Mutating a nanobody against Snaclec 27

The target is Snaclec 27, a C-type lectin-like protein from the viper Echis ocellatus. The site of interest spans loops, strands and helices, and mixes aromatic side chains with charged and polar ones.

Target sequence: DQECPPGWSSHEGHCYKVFSEYKTWVDAEQYCTEQENGGHLVSFHNREEVDFVVKLGYTILKADIVWIGLRDFWRECHWEWSNGAQLDYKGWSDEPNCFIVYTVGNKWLHRKCSSTQQFVCKSPA

Starting nanobody, 115 residues: QLQLVESGGGLVQAGGSMRLSCAASRNIEFILMGWHRQAPGKQRELVAKIVDGMIGMADSVKGRFTISRDNTKNTVYLQMNSLKVEDTAVYYCAAISEAPTRNYWGQGTQVTVSS

In silico complex, binder last:
């Protein structure tokens, strides 16, 4: 019912597209803003939206990990799991951390913003 | 738009405890939330941050402060124990949201720790 450009998927008043290109976080965000409908890397406002995007990334492109539109600008505190467990990834840098969602298991993780990942753009319908 | 309202500040003696609350105007489950503080004459500093199942705490408060959230109430908490005079500051709730990227700030709540 929502009007989305060809190749974009509709969900609750927004349009989403998974891109198979590997880009740094900054380049992916820029790419999303330059699309015909304009947009940003995906943001989430509820669990249903997360589930939709995760399914889209896994089902359409078999992407394991996609950039999401969140960066940590607050560099003074080191991340850890709330239960005290160490993070899964070694070698965290003091560069701003960028976030990905793992499409199997619906898990959020950090990556260096300079690494390259596939990504999901979100725009208004 | 995301509105943040802090509460729970006040006067407390050194060694005491206090819990700050930050009520958000919408769902915060997927938003990076944090507490910052600013003592008189000093720069605002990050105290704690939380997103998903991950937290970060400043070294100066580790072991004494805990950050948590209640997604059903759209509220983030800062539990402050073993308070010191140097913890005296205005405490601000903050959030980073996307689409487009924006920083949101509450108006702050004063915490005063007397010796």
């Amino acid at each position: 019912d929502q009007e989305c450009p060809p190749g974009w998927s509709s969900h609750e008043g927004h349009c989403y597209k998974v891109f198979s290109e590997y880009k740094t976080w900054v380049d992916a965000e820029q790419y999303c803003t330059e699309q015909e409908n304009g947009g940003h890397l995906v943001s989430f406002h509820n669990r249903e939206e997360v589930d939709f995007v995760v399914k889209l990334g896994y089902t359409i492109l078999k992407a394991d990990i996609v950039w999401i539109g969140l960066r940590d600008f607050w560099r003074e505190c080191h991340w850890e799991w709330s239960n005290g467990a160490q993070l899964d990834y070694k070698g965290w840098s003091d560069e701003p951390n960028c976030f990905i969602v793992y499409t199997v298991g619906n898990k959020w993780l950090h990556r260096k913003c300079s690494s390259t990942q596939q990504f999901v753009c979100k725009s208004p319908a | 738009q995301l509105q943040l309202v802090e509460s729970g500040g006040g006067l407390v003696q050194a060694g005491g405890s206090m819990r700050l609350s930050c009520a958000a105007s919408r769902n915060i489950e997927f938003i990076l939330m944090g507490w910052h503080r600013q003592a008189p004459g000093k720069q605002r500093e990050l105290v704690a941050k939380i997103v998903d199942g991950m937290i970060g705490m400043a070294d100066s408060v580790k072991g004494r402060f805990t950050i948590s959230r209640d997604n059903t109430k759209n509220t983030v908490y800062l539990q402050m124990n073993s308070l010191k005079v140097e913890d005296t500051a205005v405490y601000y709730c903050a959030a980073i949201s996307e689409a487009p990227t924006r920083n949101y700030w509450g108006q702050g709540t004063q915490v005063t720790v007397s010796s």

All structures and outcomes here are computed, and none is measured. Numbering runs sequentially along each chain, without an antibody scheme. Mutations are always in the binder, and the residues they contact are the target's. Each variant is made from, and compared with, the best design so far, called the incumbent.

The starting design has no reliable placement on the target, so E98 in its CDR3 has no contacts to describe. Is predicted binding tighter or looser after E98P?

Result: Far tighter, and this variant becomes the incumbent. The binder takes a defined position, with P98 against target S43. Proline restricts the backbone and may hold CDR3 in a suitable shape, though removing the negative charge could also matter.

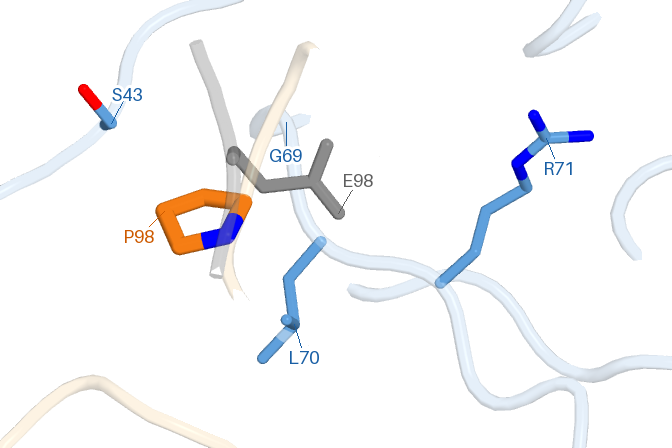
E98P near target S43, G69, L70 and R71, with the old side chain gray, the new one orange and target residues blue. Dashes in these pictures mark polar contacts in a single prediction; the text goes by what most predictions agree on, which may be fewer bonds.

In CDR1, M33 grazes target W74. In CDR3, A99 rests on target W25, H40 and G69, with a backbone hydrogen bond to G69. Does M33L+A99L gain or lose affinity?

Result: It loses predicted affinity, and the incumbent stays. The binder shifts, putting L99 against target F44, N46, R47, V50 and W108. New contacts form with target L70 and H110, but binder F30 loses F44 and H45, and binder E29 loses its salt bridge to R47. Leucine may compete for the patch F30 occupies, although the two mutations are not tested separately.

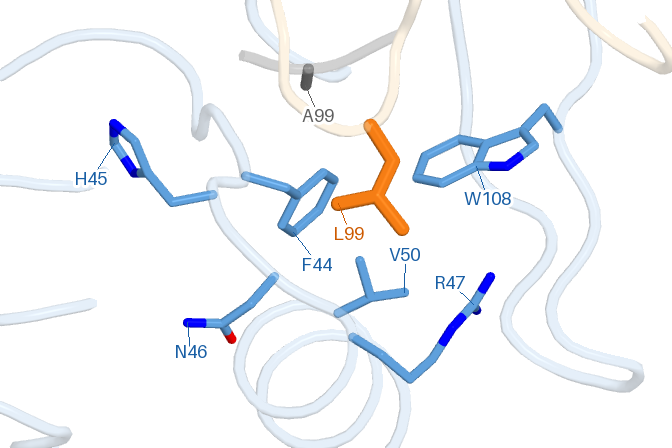
A99L near target F44, R47 and W108, with the old binder laid onto the new pose.

L32 in CDR1 lies against target L70, D72, W74 and W79. How would you rate L32I for binding?

Result: Neutral, by prediction, and it is not kept. I32 holds the same partners and adds target F99. Binder N103 gains contacts with F73 and W74, while binder A99 loses its hold on G69. The gains and losses plausibly cancel.

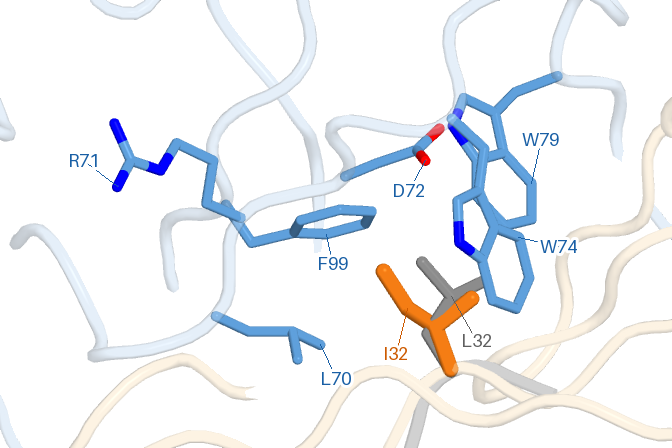
L32I among target L70, D72, W74, W79 and F99.

F30 in CDR1 covers target F44, H45, N46, R47, V50 and W108. Does binding go down after F30L?

Result: Yes, predicted binding goes down, so phenylalanine stays. L30 reaches only F44, N46 and W108. Leucine is also hydrophobic, but apparently cannot span this patch as a broad, flat ring does.

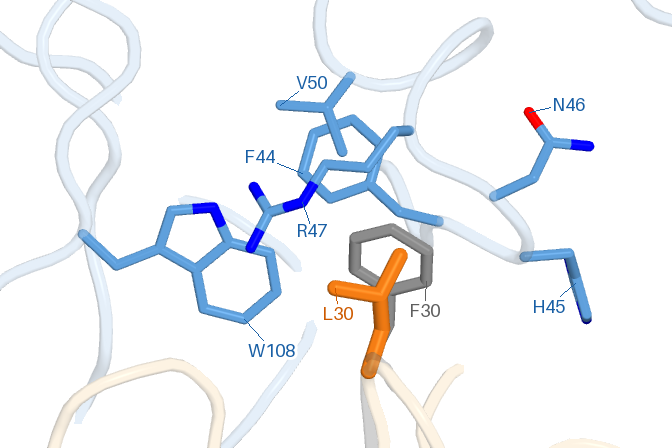
F30L beside target F44, H45, N46, R47, V50 and W108.

K49 in CDR2 forms a salt bridge with target D72, hydrogen-bonds to the backbone of W74 and C77, and touches W79. Binder M54 nestles among target W79, W81, F99 and W108, while P98 meets S43. Tighter or looser after K49E+M54Y+P98H?

Result: Far looser in the prediction, with no dependable binding position. Glutamate would face the like charge of D72, tyrosine may crowd the aromatic cluster, and histidine removes proline's restraint. Any of these could contribute.

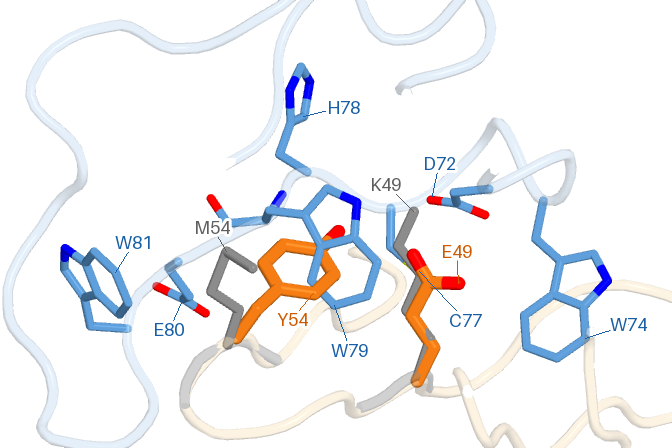
M54Y and K49E overlaid on the earlier pose, near target D72, W74, W79 and W81.

Binder L32 contacts target L70, D72, W74 and W79, and I96 in CDR3 sits against D72, F73 and W74. Does L32M+I96Y gain or lose affinity?

Result: It loses a great deal of predicted affinity and cannot be placed with confidence. Both mutations reshape the surface facing target W74, perhaps spoiling the fit, but this pair alone cannot apportion the blame.

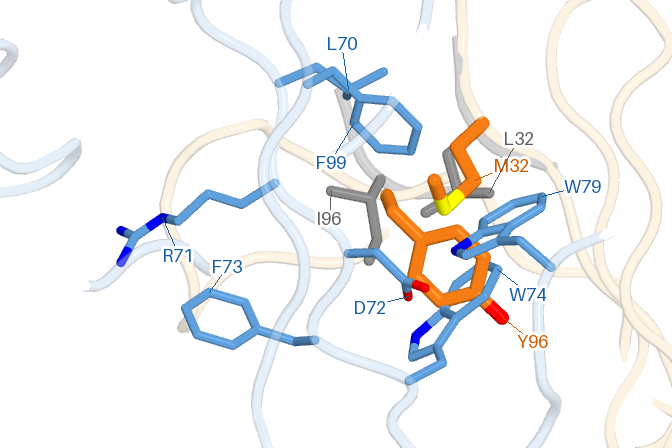
L32M and I96Y overlaid on the earlier pose, near target L70, D72, F73 and W74.

In CDR2, V51 touches target W79 and F99, and M54 touches both of those plus W81 and W108. How would you rate V51I+M54K?

Result: Very harmful to predicted binding, leaving no trustworthy pose. Burying lysine's charge among aromatic rings is a likely cost, though the extra bulk of isoleucine may share responsibility.

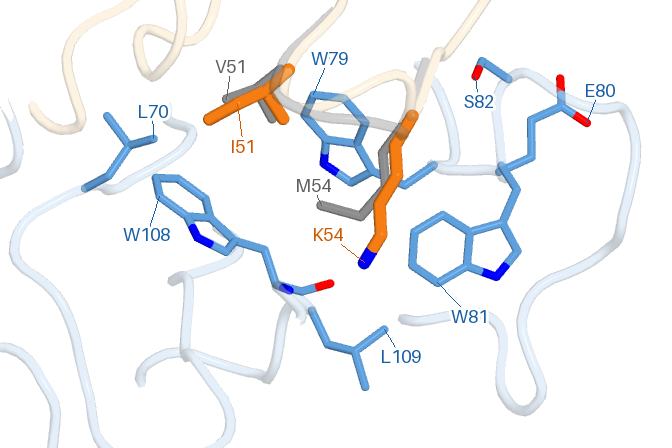
M54K and V51I overlaid on the earlier pose, near target W79, W81 and W108.

Return to binder I96, against target D72, F73 and W74. Does binding go down with I96Y alone?

Result: Yes, predicted binding falls sharply, and the placement becomes uncertain. This mutation therefore does great damage without L32M. A large ring with a polar tip probably fits poorly where compact isoleucine sits.

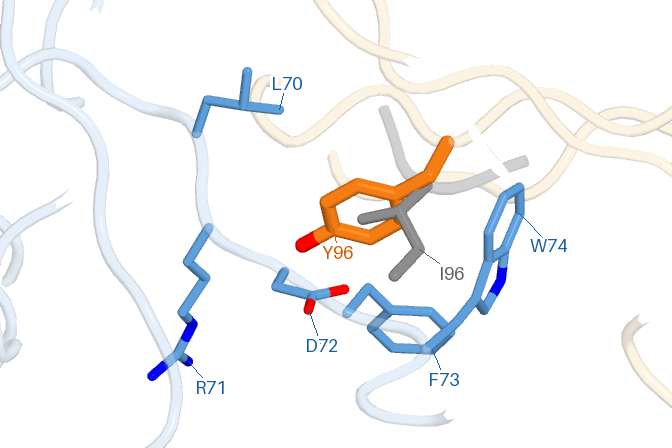
I96Y beside target D72, F73 and W74.

G56 in CDR2 only brushes target C77, H78 and W79. Tighter or looser after G56L?

Result: Far looser, as modelled, with no settled position on the target. Light contact need not mean spare room. Glycine may allow a close approach or a backbone shape that leucine cannot.

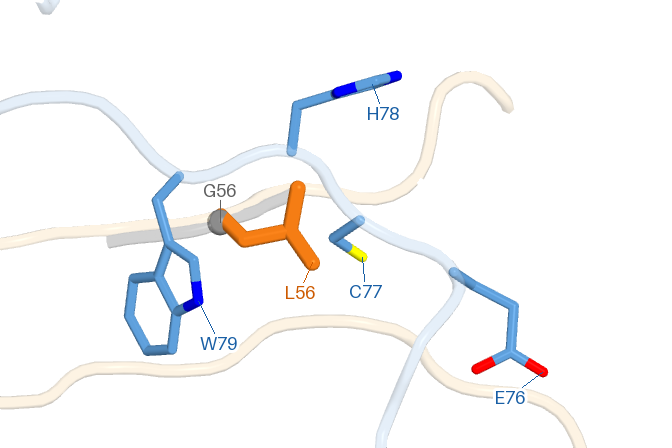
G56L overlaid on the earlier pose, near target E76, C77, H78 and W79.

G53 in CDR2 hydrogen-bonds through its backbone to target S82. In CDR3, A95 skims target W74 and S97 skims L70. Does G53R+A95S+S97T gain or lose affinity?

Result: It gains predicted affinity, and all three mutations join E98P in the incumbent. R53 keeps the S82 bonds and adds one to the backbone of target N106, while binder V51 gains W108. S95 and T97 remain marginal contacts. Arginine's reach may help, but no single mutation can be credited.

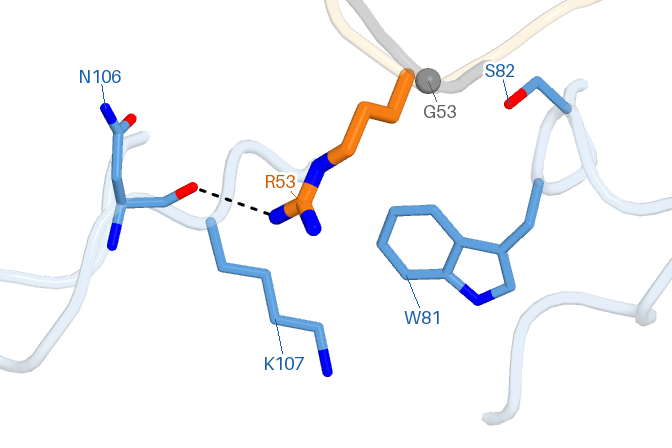
G53R near target W81, S82, N106 and K107.

I55 in CDR2 makes a backbone-to-backbone hydrogen bond with target E80 and leans on S82. How would you rate I55T?

Result: Very harmful, according to the prediction, and no reliable pose remains. Threonine could make the same backbone bond, so the larger, nonpolar isoleucine may be what seats this stretch of CDR2.

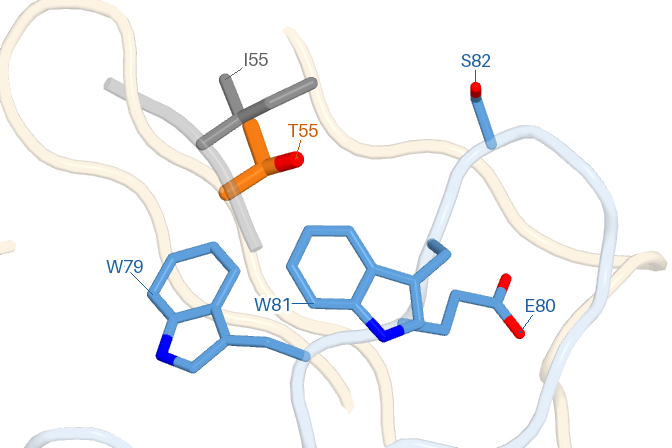
I55T alongside target W79, E80, W81 and S82.

Binder R53 bonds to target S82 and N106, and I96 now rests on F73 and W74. Does binding go down after R53E+I96Y?

Result: Yes, predicted binding drops steeply. E53 keeps the S82 bonds but loses N106, and Y96 still meets F73 and W74. Nearby contacts rearrange, with binder L32 losing target L70 and D72. Since I96Y is damaging alone in the previous incumbent, it may explain the drop, leaving the effect of R53E unclear.

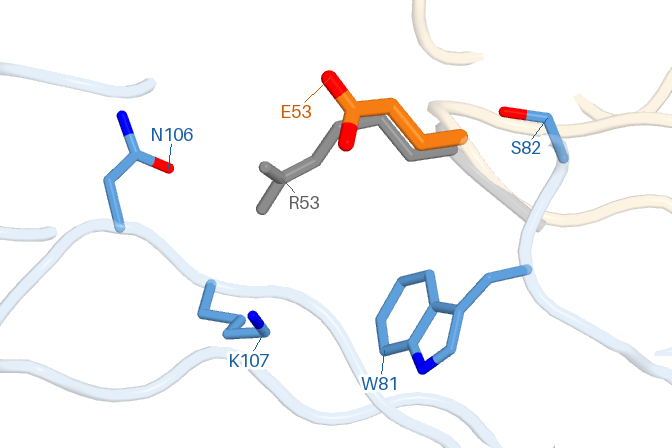
R53E near target W81, S82, N106 and K107.

Binder K49 now forms salt bridges with target D72 and E95, lies along W74, C77 and W79, and bonds to the C77 backbone. Tighter or looser after K49L?

Result: Far looser by prediction, without a credible binding position. Leucine offers hydrocarbon but no charged tip, which suggests that lysine's salt bridges and hydrogen bonding are central here.

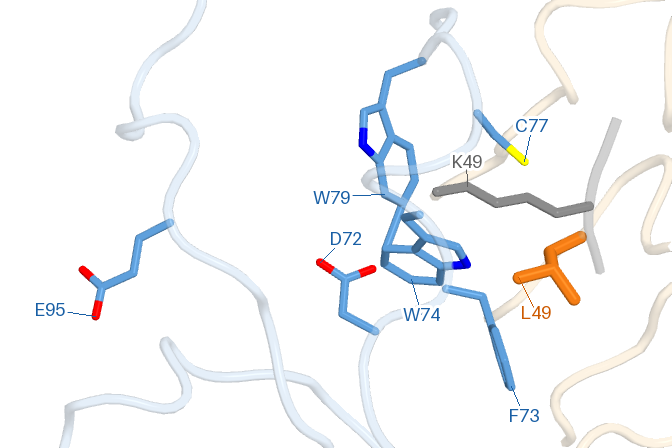
K49L among target D72, W74, C77, W79 and E95.

In CDR3, A94 touches target W74, and I96 touches F73 and W74. Does A94M+I96M gain or lose affinity?

Result: It loses predicted affinity heavily. The methionines keep those partners, but binder L32 loses target L70 and R53 loses its bond to N106. Longer side chains may crowd the interface, though these modest contact changes do not explain so large a loss.

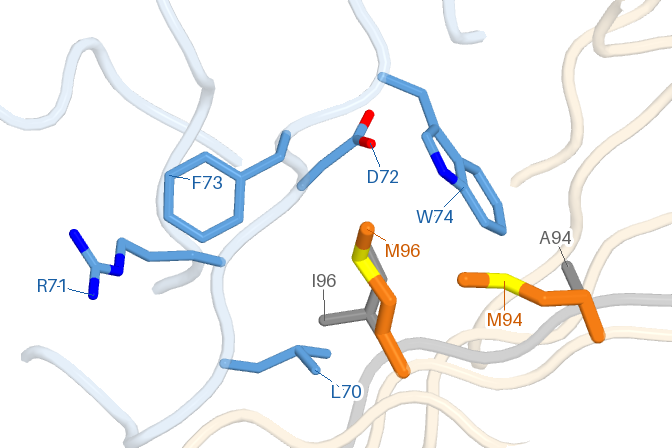
I96M and A94M near target L70, F73 and W74.

D52 in CDR2 lies against target W108, while N103 in CDR3 has no consistent partner. How would you rate D52F+N103F?

Result: Beneficial to predicted binding, and both mutations enter the incumbent. F52 contacts target N106 and W108, and F103 meets F73, although R53 loses its N106 bond. Both rings replace polar groups beside target aromatics and probably bury more nonpolar surface. Their separate shares are unknown.

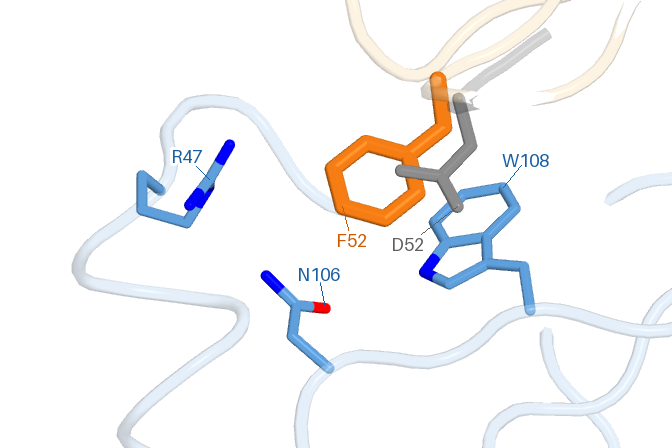
D52F beside target R47, N106 and W108.

Binder R53 retains its backbone bonds to target S82, but now sits near the like charge of target R47. Does binding go down after R53G?

Result: No, predicted binding stays about level, and the incumbent remains. G53 keeps the S82 bonds. Binder F52 gains target I68, L70 and F99, while V51 loses W108. In this setting, the arginine side chain appears to offer little net benefit.

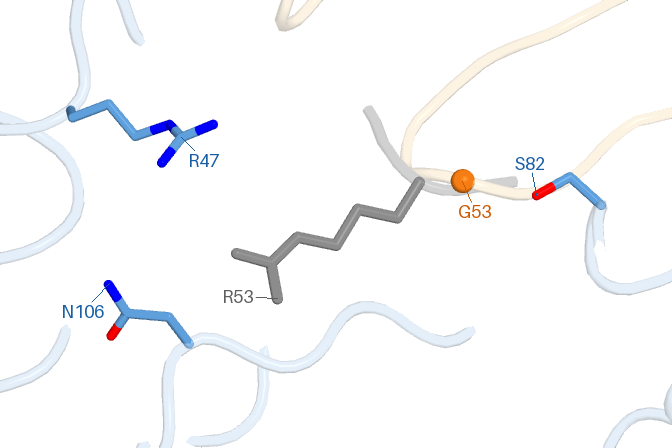
R53G near target R47, S82 and N106.

Binder F30 covers the patch around target F44 and W108, and V51 touches W79, F99 and W108. T101 in CDR3 hydrogen-bonds to target R71 and contacts F73. Tighter or looser after F30V+V51Q+T101V?

Result: Far looser as computed, with no reliable placement. Shrinking F30 echoes the loss with F30L, glutamine brings a polar group among aromatic rings, and valine lacks threonine's hydroxyl. Each is a plausible cause.

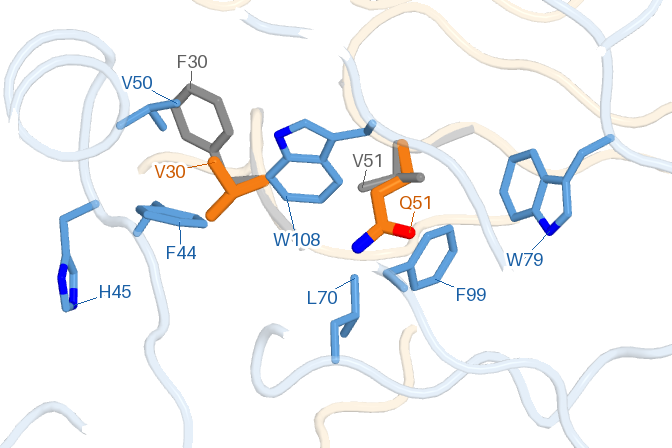
F30V and V51Q overlaid on the earlier pose, near target F44, W79, F99 and W108.

The best design overall carries D52F+G53R+A95S+S97T+E98P+N103F. Its predicted binding is far better than the start's, and its interface is modelled with moderate confidence.

Final sequence: QLQLVESGGGLVQAGGSMRLSCAASRNIEFILMGWHRQAPGKQRELVAKIVFRMIGMADSVKGRFTISRDNTKNTVYLQMNSLKVEDTAVYYCASITPAPTRFYWGQGTQVTVSS

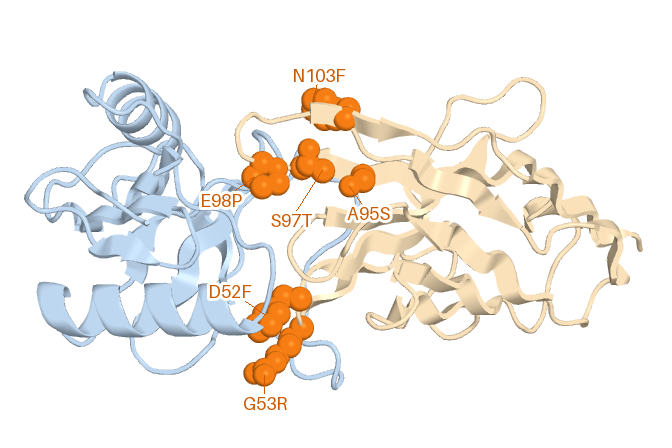
The final complex, with the target pale blue, the binder pale orange and side chains that differ from the start as orange spheres.

What does this target want from a binder? The predictions favor closely fitted hydrophobic side chains on its aromatic surfaces. In CDR1, that means phenylalanine at 30 over target F44 and W108, and leucine or isoleucine at 32. In CDR2, V51 and M54 cover the cluster around target W79, while I55 and the backbone of 53, whether arginine or glycine, hold E80 and S82. In CDR3, they favor proline at 98, the clearest single gain, with compact A94 and I96 against target W74. Phenylalanines at 52 and 103 help when introduced together.

Among polar contacts, the predictions strongly favor lysine at 49, paired with target D72. Binder E29 and T101 also engage target R47 and R71, though neither is tested alone. They argue against removing the charge at 49, shrinking 30, or placing threonine at 55, leucine at 56 or tyrosine at 96. Less certainly, since the evidence comes from combined mutations, they discourage polar or charged side chains at 51 and 54, and added bulk at 94 and 99.